# Design review: a nanobody against a Hyphomicrobium primase-like domain

The target is a primase-like DNA-binding domain-containing protein from Hyphomicrobium, and the sequence shown may be a single domain of it.

Target sequence: MGDKVEELGWQVATFAADRLHPDEYSCVGSSAVWEAYLAWCRERHAVPLAFAVFHNEFEKVAEAVGMKRRQVGAHVNYDGVRVESTVTA

Starting nanobody (VHH, 121 residues): QVQLVESGGGLVQAGGSLRLSCAASGYTSSISLIGWFRQAPGKEREGVAAMIDRLDTSLYADSVKGRFTISRDKGKNTVYLQMDSLKPEDTATYYCAANGPGGYKPEQYHWGQGTQVTVSS

The predicted pose of the binder on its target:
């Protein structure tokens, strides 16, 4: 049962491909990323991953993209990226 | 439609190397994520490595990080998986997989037929 998270990690990679944009003048907080992910899931009528699972998989994407991660109290911010919400029309 | 054809599998001794290829054809402009899964007998299929073209980014499962490298041939629709320092635990059927924007579950992916990798001790 330990490999179900790895398959779902492709879901997070797809979310990132759909919604993340490199932008050196932007930053985005972990809560805004989570909200964008939930919206992405709603568009697909998909059950979202638990927050902790999503966060762990998203951290792998953030590291690979080279986002600069900053801990700000209880929150994490990511520099050099913006996240597109589902409202694009 | 998108078709994926894998090649390059085989039998190799532990510590050895193999290079897998995945040739993509059809509506390849619809691909946002392409990469590799593997499945050993009696186990669930697992993601190995992925490439996100729009972000110029490669992702790896922890079990292969530092040993496997995903890459692509610019100007061609071919993705490679370079597998170094192979271990018997890497023995599996390796599948190329791809999906477009919004693909969220395996039933929505395009899959190759698979290529066998066997690593002997």
């Amino acid at each position: 049962m330990g490999d179900k998270v790895e398959e779902l990690g492709w879901q997070v990679a797809t979310f990132a491909a759909d919604r993340l944009h490199p932008d050196e003048y932007s930053c985005v907080g972990s809560s805004a990323v989570w909200e964008a992910y939930l919206a992405w899931c709603r568009e697909r009528h998909a059950v979202p991953l638990a927050f902790a699972v999503f966060h762990n998989e998203f951290e792998k994407v953030a590291e690979a993209v080279g986002m600069k991660r900053r801990q700000v109290g209880a929150h994490v911010n990511y520099d050099g990226v913006r996240v597109e919400s589902t409202v694009t029309a | 439609q998108v078709q994926l054809v894998e090649s390059g599998g085989g039998l190799v001794q532990a510590g050895g190397s193999l290079r897998l290829s995945c040739a993509a054809s059809g509506y390849t402009s619809s691909i946002s994520l392409i990469g590799w899964f593997r499945q050993a007998p009696g186990k669930e299929r697992e993601g190995v490595a992925a490439m996100i073209d729009r972000l110029d980014t490669s992702l790896y499962a922890d079990s292969v990080k530092g040993r496997f490298t995903i890459s692509r041939d610019k100007g061609k629709n071919t993705v490679y998986l370079q597998m170094d320092s192979l271990k018997p635990e890497d023995t599996a059927t390796y599948y190329c997989a791809a999906n477009g924007p919004g693909g969220y579950k395996p039933e929505q992916y395009h899959w190759g037929q698979g290529t066998q990798v066997t690593v002997s001790s």

Numbering runs sequentially along each chain and follows no antibody scheme. The site is mostly helical, taking in target W10, A13, T14, A17, D18, R44, K60, V61, A64 and V65, along with a strand carrying L20, H21 and P22.

At the start, binder L33, F37, A50 and Y109 gather around target W10. CDR2 spans the strand and the nonpolar patch at target V61, A64 and V65, while CDR3 reaches target T14, D18 and R44. All structures and binding outcomes here are computational estimates, and none has been measured. Each design edits the incumbent, meaning the best binder so far.

## 1. L59F and Y104S

If we introduce L59F and Y104S, the prediction is looser binding. In CDR3, Y104 lies against target Q11, W40, R44 and A46, whereas serine reaches only Q11. In CDR2, F59 trades target V61 for A64, and binder G103 also loses its backbone hydrogen bond to target T14. Reduced packing is a plausible cause, but either edit could be responsible. The starting design remains the incumbent.

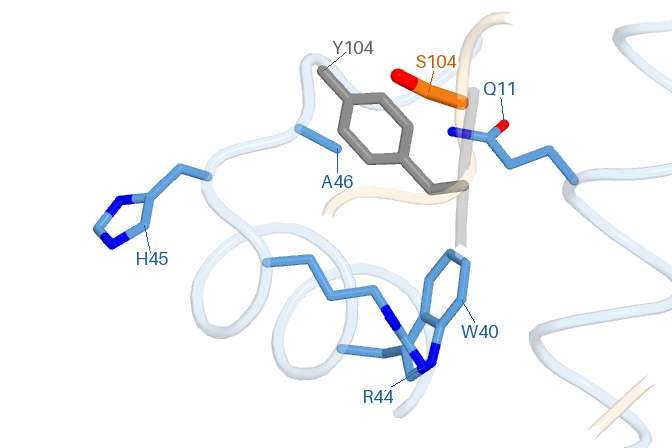
Y104S beside target Q11, W40, R44 and A46, with the old side chain gray, the new one orange and target residues blue. In every panel, a dashed line is a polar contact in that particular model; the text counts only contacts that most of the models share.

## 2. I52Y, G102D and G103N

Relative to the incumbent, I52Y, G102D and G103N greatly weaken the predicted association, leaving no reliable bound structure. Binder I52 normally rests on target A13 and A17, where tyrosine may be too bulky. The G102 backbone bonds to target D18, so an aspartate there could bring like charges together. Neither explanation can be checked without a dependable model.

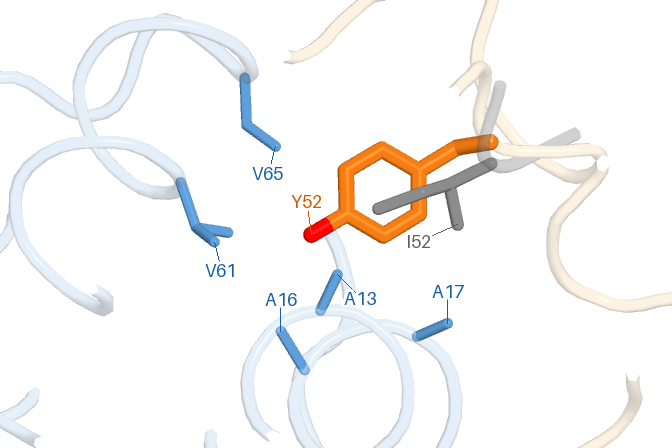
I52Y near target A13, A16, A17, V61 and V65.

## 3. S32R, I34T and Y104F

With S32R, I34T and Y104F installed, the nanobody is expected to prove an equivalent binder. F104 keeps the tyrosine's packing partners and adds target T14, suggesting that the hydroxyl is dispensable. In CDR1, R32 only grazes target A17 and D18, and T34 stays at the margin of target W10. Binder G103 again loses its bond to target T14. The edits are not kept.

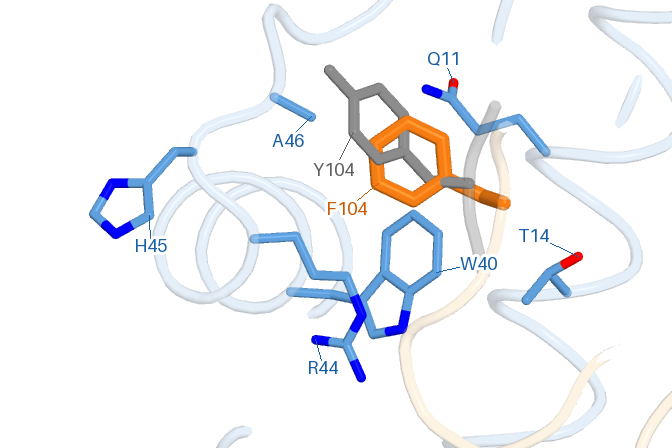
Y104F among target Q11, T14, W40, R44 and A46.

## 4. R54W, S58N and L59F

Taken as a whole, the R54W, S58N and L59F variant is predicted to bind far less tightly than the incumbent, and it cannot be placed on the target with confidence. Binder R54 forms hydrogen bonds with target H21 and the backbone of A17 and L20, a network that tryptophan is unlikely to reproduce. That makes R54W a likely contributor, although the edits at S58, near target A64, and at L59, on target V61, may share the cost.

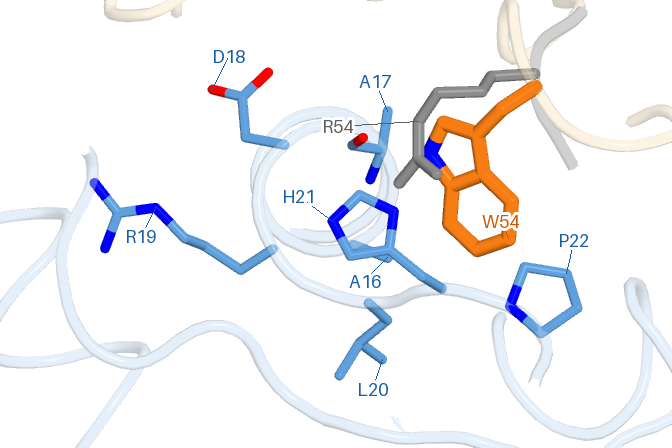
R54W beside the target segment from A16 to P22.

## 5. G102Y and Y104Q

The computed effect of G102Y and Y104Q on binding is neutral. Y102 gives up the backbone bond to target D18 and only skims R44, while Q104 still packs against target R44 and A46. The backbone of binder P101 gains a bond to target R44 as G103 loses its own to target T14. This part of CDR3 appears able to exchange contacts, even without a ring at position 104. The starting design stays.

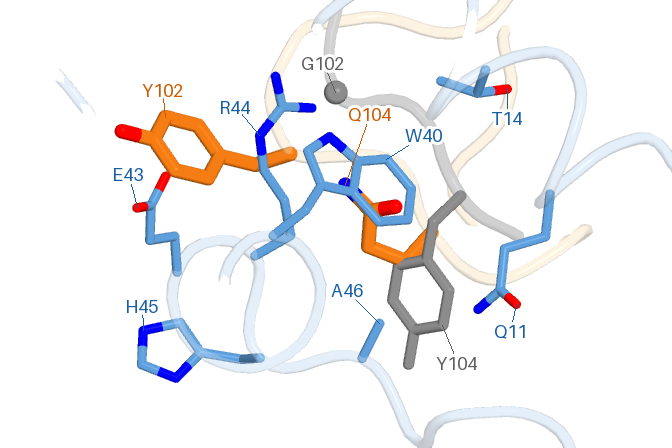
Y104Q and G102Y near target Q11, W40, R44 and A46.

## 6. D53V and Y109H

If we introduce D53V and Y109H, the prediction is tighter binding. H109 in CDR3 keeps the packing against target W10 and adds a hydrogen bond to it, so a smaller polar ring may suit that tryptophan better. Binder Y104 gains target T14 and releases R44, and the bond from binder G103 to target T14 is lost.

Binder position 53 has no lasting target contact before or after, but valine could influence the shape of CDR2, so the credit cannot be divided. Both edits enter the new incumbent.

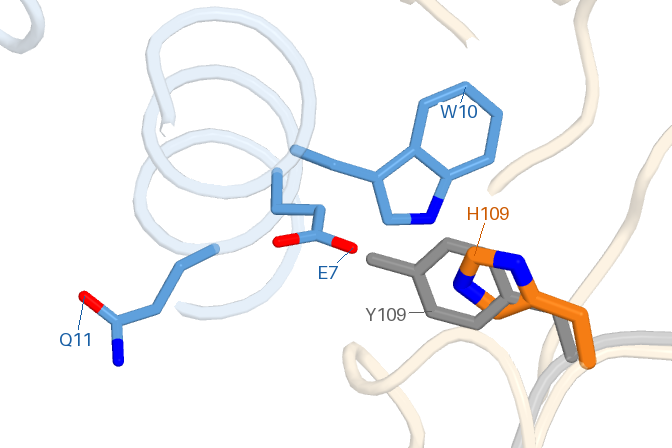
Y109H beside target E7, W10 and Q11.

## 7. S32M and P106T

Relative to the incumbent, S32M and P106T weaken the modelled association. M32 settles against target A17 and D18, improving on serine's faint contact, and T106 just reaches target E7. However, binder G102 loses its backbone bond to target D18. Methionine may compete with CDR3 for space, or removing proline may loosen that loop. Both edits are dropped.

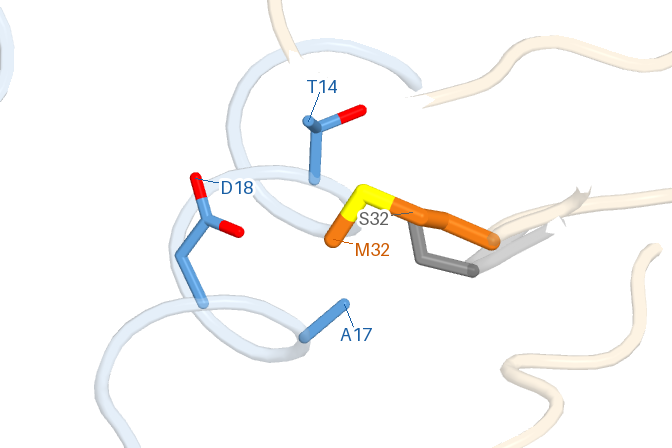
S32M near target T14, A17 and D18.

## 8. I52T, R54E and L59Y

With I52T, R54E and L59Y installed, the nanobody is expected to prove a far inferior binder, with no trustworthy bound arrangement. Glutamate cannot replace R54 as a hydrogen bond donor to the backbone of target A17 and L20, and it brings negative charge near target D18. The other edits add polar groups where the binder meets nonpolar target A13, A17 and V61. Any of these could contribute.

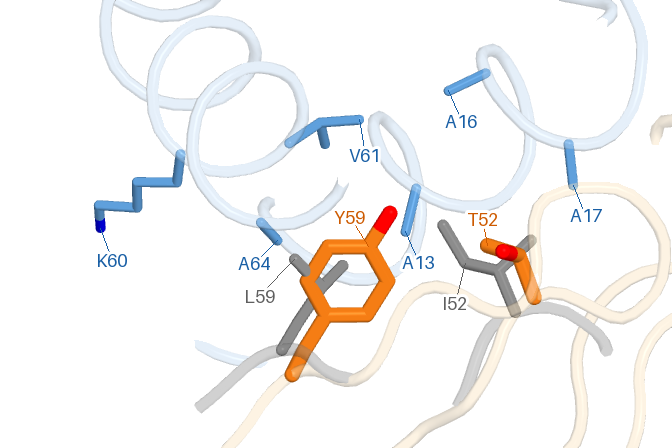
L59Y and I52T near target A13, A17, K60, V61 and A64.

## 9. G35R, G103K and Y104F

The G35R, G103K and Y104F variant is predicted to hold the target less tightly than the incumbent. R35 now presses against target W10, while binder L33 loses its packing there and N99 its hydrogen bond. K103 remains peripheral to target T14, and F104 keeps the tyrosine's partners. Crowding around target W10 is a reasonable inference, though G35R is not tested alone.

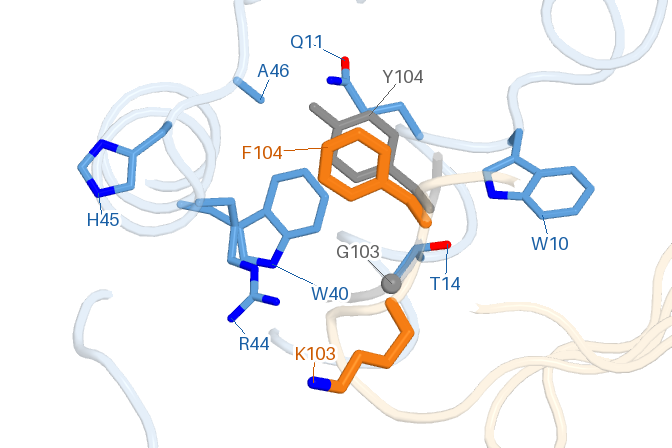
Y104F and G103K beside target W10, Q11, T14, W40 and A46.

## 10. S32Y, N99V and H109L

The computed effect of S32Y, N99V and H109L on binding is negative. V99 and L109 both lie against target W10, but neither side chain can make its predecessor's hydrogen bond to it. Y32 packs against target A17 and D18 and bonds to D18, while binder G102 loses its bond there. The new contacts apparently fail to repay the lost polar ones.

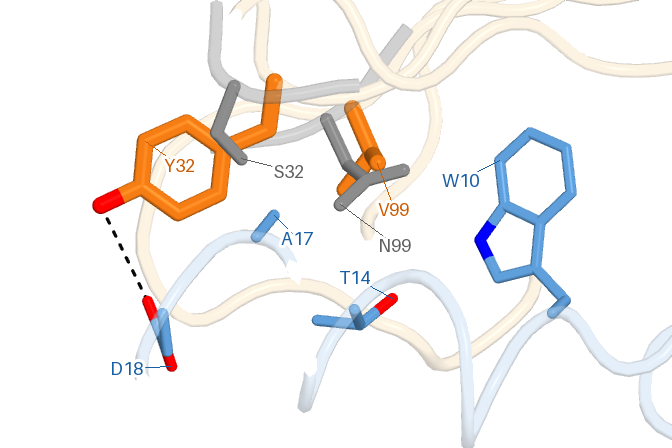
N99V and S32Y near target W10, T14, A17 and D18.

## 11. S32T and P101G

If we introduce S32T and P101G, we expect looser binding. T32 only brushes target A17, as serine does, and G101 gives up proline's light contact with target D18 and R44. The backbone bond of binder G102 moves from target D18 to R44, and binder N99 loses its bond to target W10. Glycine may make CDR3 too flexible to hold its arrangement.

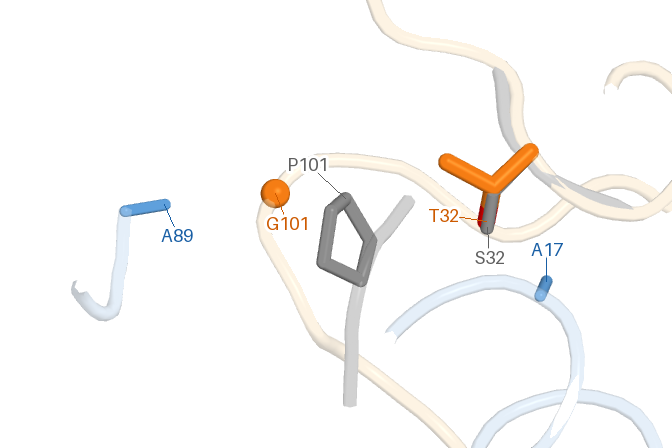
P101G and S32T with target A17 and A89, the old binder superimposed on the new pose.

## 12. A50S, L55R and Y104H

Relative to the incumbent, A50S, L55R and Y104H sharply weaken the predicted association, and no credible complex emerges. Each edit makes a packing residue more polar: A50 against target W10, L55 against target L20 and P22, and Y104 against target Q11, T14, W40 and A46. A charge on the nonpolar strand surface seems especially costly, but its share is unknown.

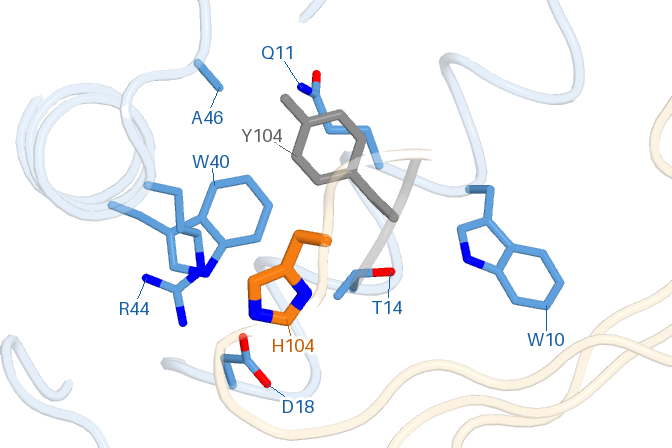
Y104H among target Q11, T14, W40, R44 and A46.

## 13. L55F, T57A and G100T

With L55F, T57A and G100T installed, the nanobody is expected to prove a superior binder. F55 extends leucine's contact with target L20 and P22 to H21 and V65. A57 retains target A64 and V65 with a smaller side chain, and T100 makes no persistent contact.

Binder R54 now packs against target H21 and P22 instead of bonding to H21. Binder L59 reaches target K60, although N99 loses its bond to target W10. A closer CDR2 fit probably explains the gain, and all three edits pass into the new incumbent.

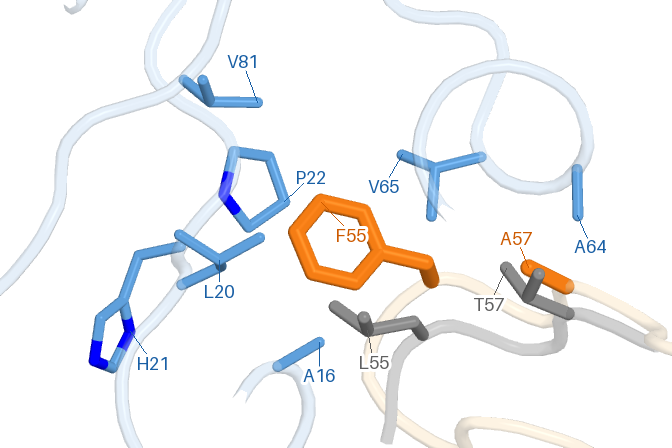
L55F and T57A beside target L20, H21, P22, A64 and V65.

## 14. S32F and L33G

The S32F and L33G variant is predicted to bind much less tightly than the incumbent. F32 gains packing against target A17 and D18, but G33 abandons leucine's hold on target W10, A13 and T14. The binder shifts, separating its A57, L59 and N99 from target A64, K60 and W10, respectively. This suggests that L33 helps seat the whole interface.

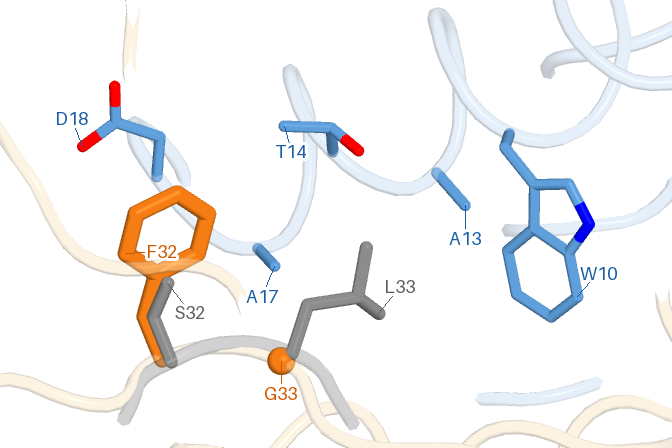
S32F and L33G along target W10, A13, T14, A17 and D18.

## 15. G35N and A57F

The computed effect of G35N and A57F on binding is strongly negative. F57 meets the same target A64 and V65 as alanine, and N35 hardly reaches target W10. Yet the binder moves: L33 slides from target W10 and A13 to A17, and framework F37 leaves target W10. Added bulk at either edited position may push the nanobody out of register.

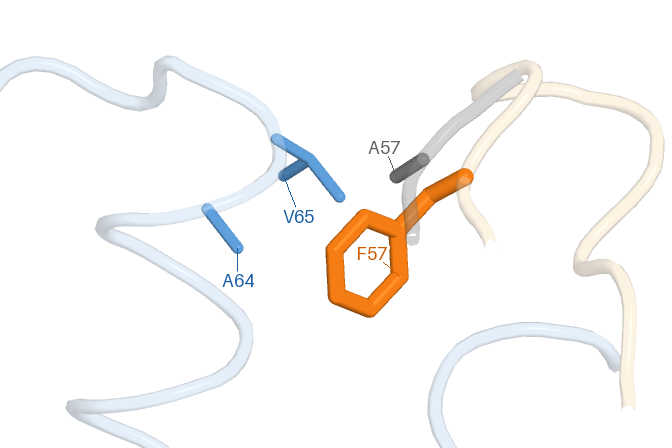
A57F beside target A64 and V65.

## 16. R54S and K105D

If we introduce R54S and K105D, the prediction is much looser binding. S54 only grazes target L20 and P22, losing arginine's bonds to the target backbone and its packing against H21 and P22. D105 gives up a faint contact with target R44, and packing is also lost at target A64, K60 and W10. The contacts point mainly to R54S, though the charge reversal may matter too.

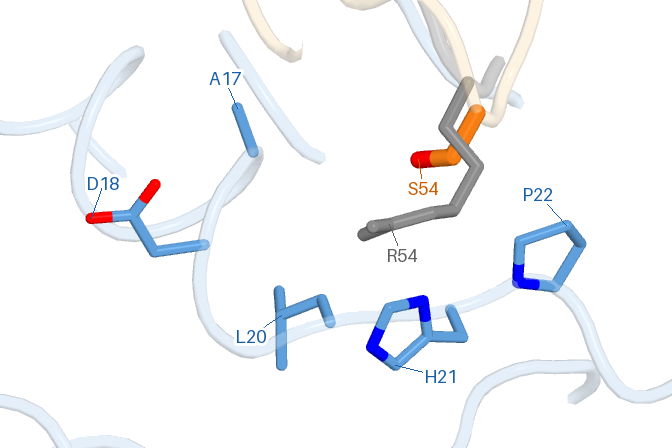
R54S near target A17, D18, L20, H21 and P22.

## 17. F55Y and P101R

Relative to the incumbent, F55Y and P101R greatly weaken the modelled association. Y55 keeps target L20, P22 and V65, exchanging packing against H21 for a bond to its backbone. R101, like proline, only skirts target D18. These modest contact changes do not explain so large a loss. The incumbent stands.

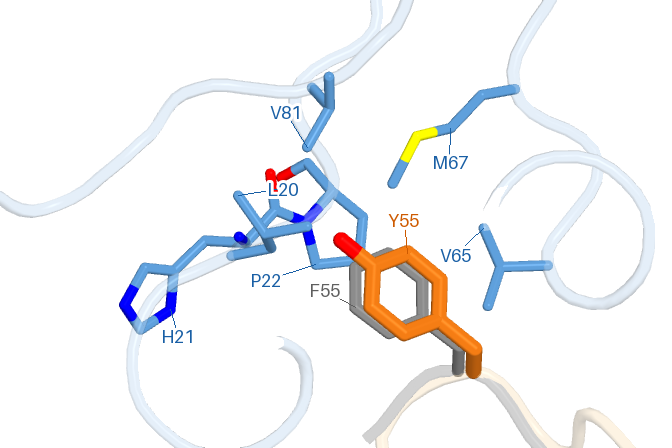
F55Y among target L20, H21, P22, V65, M67 and V81.

## The resulting binder and what the target wants

Design 13 is the best overall. It carries D53V, L55F, T57A, G100T and Y109H, has a confidently modelled interface, and is predicted to bind far better than the start.

Final sequence: QVQLVESGGGLVQAGGSLRLSCAASGYTSSISLIGWFRQAPGKEREGVAAMIVRFDASLYADSVKGRFTISRDKGKNTVYLQMDSLKPEDTATYYCAANTPGGYKPEQHHWGQGTQVTVSS

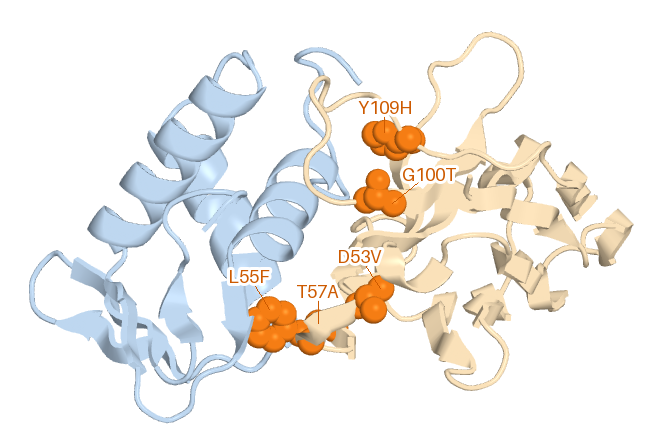
The whole final complex, with the target pale blue, the binder pale orange and side chains that differ from the start as orange spheres.

The predictions favor enclosing target W10 with binder L33, F37, A50, A97, N99 and H109. This combines nonpolar walls with hydrogen bonds from H109 to target W10 and from N99 to target T14. Glycine is preferred at binder position 35, since both designs that enlarge it disturb this enclosure. Framework A61 and S63 add contacts with target E7 but are untested.

In CDR2, the predictions favor arginine at 54 to bond with the backbone of target A17 and L20, and phenylalanine at 55 to cover the strand and target V65. A small residue at 57 and aliphatic I52 and L59 complete the fit against the target helices. Binder positions 102 and 104 appear more tolerant.

The predictions argue against stripping the L33 side chain, replacing R54, adding charge or a hydroxyl at 55, or removing the CDR3 prolines. Extra packing from binder position 32 never accompanies a predicted gain. Because every design combines edits, each of these positional preferences remains an inference.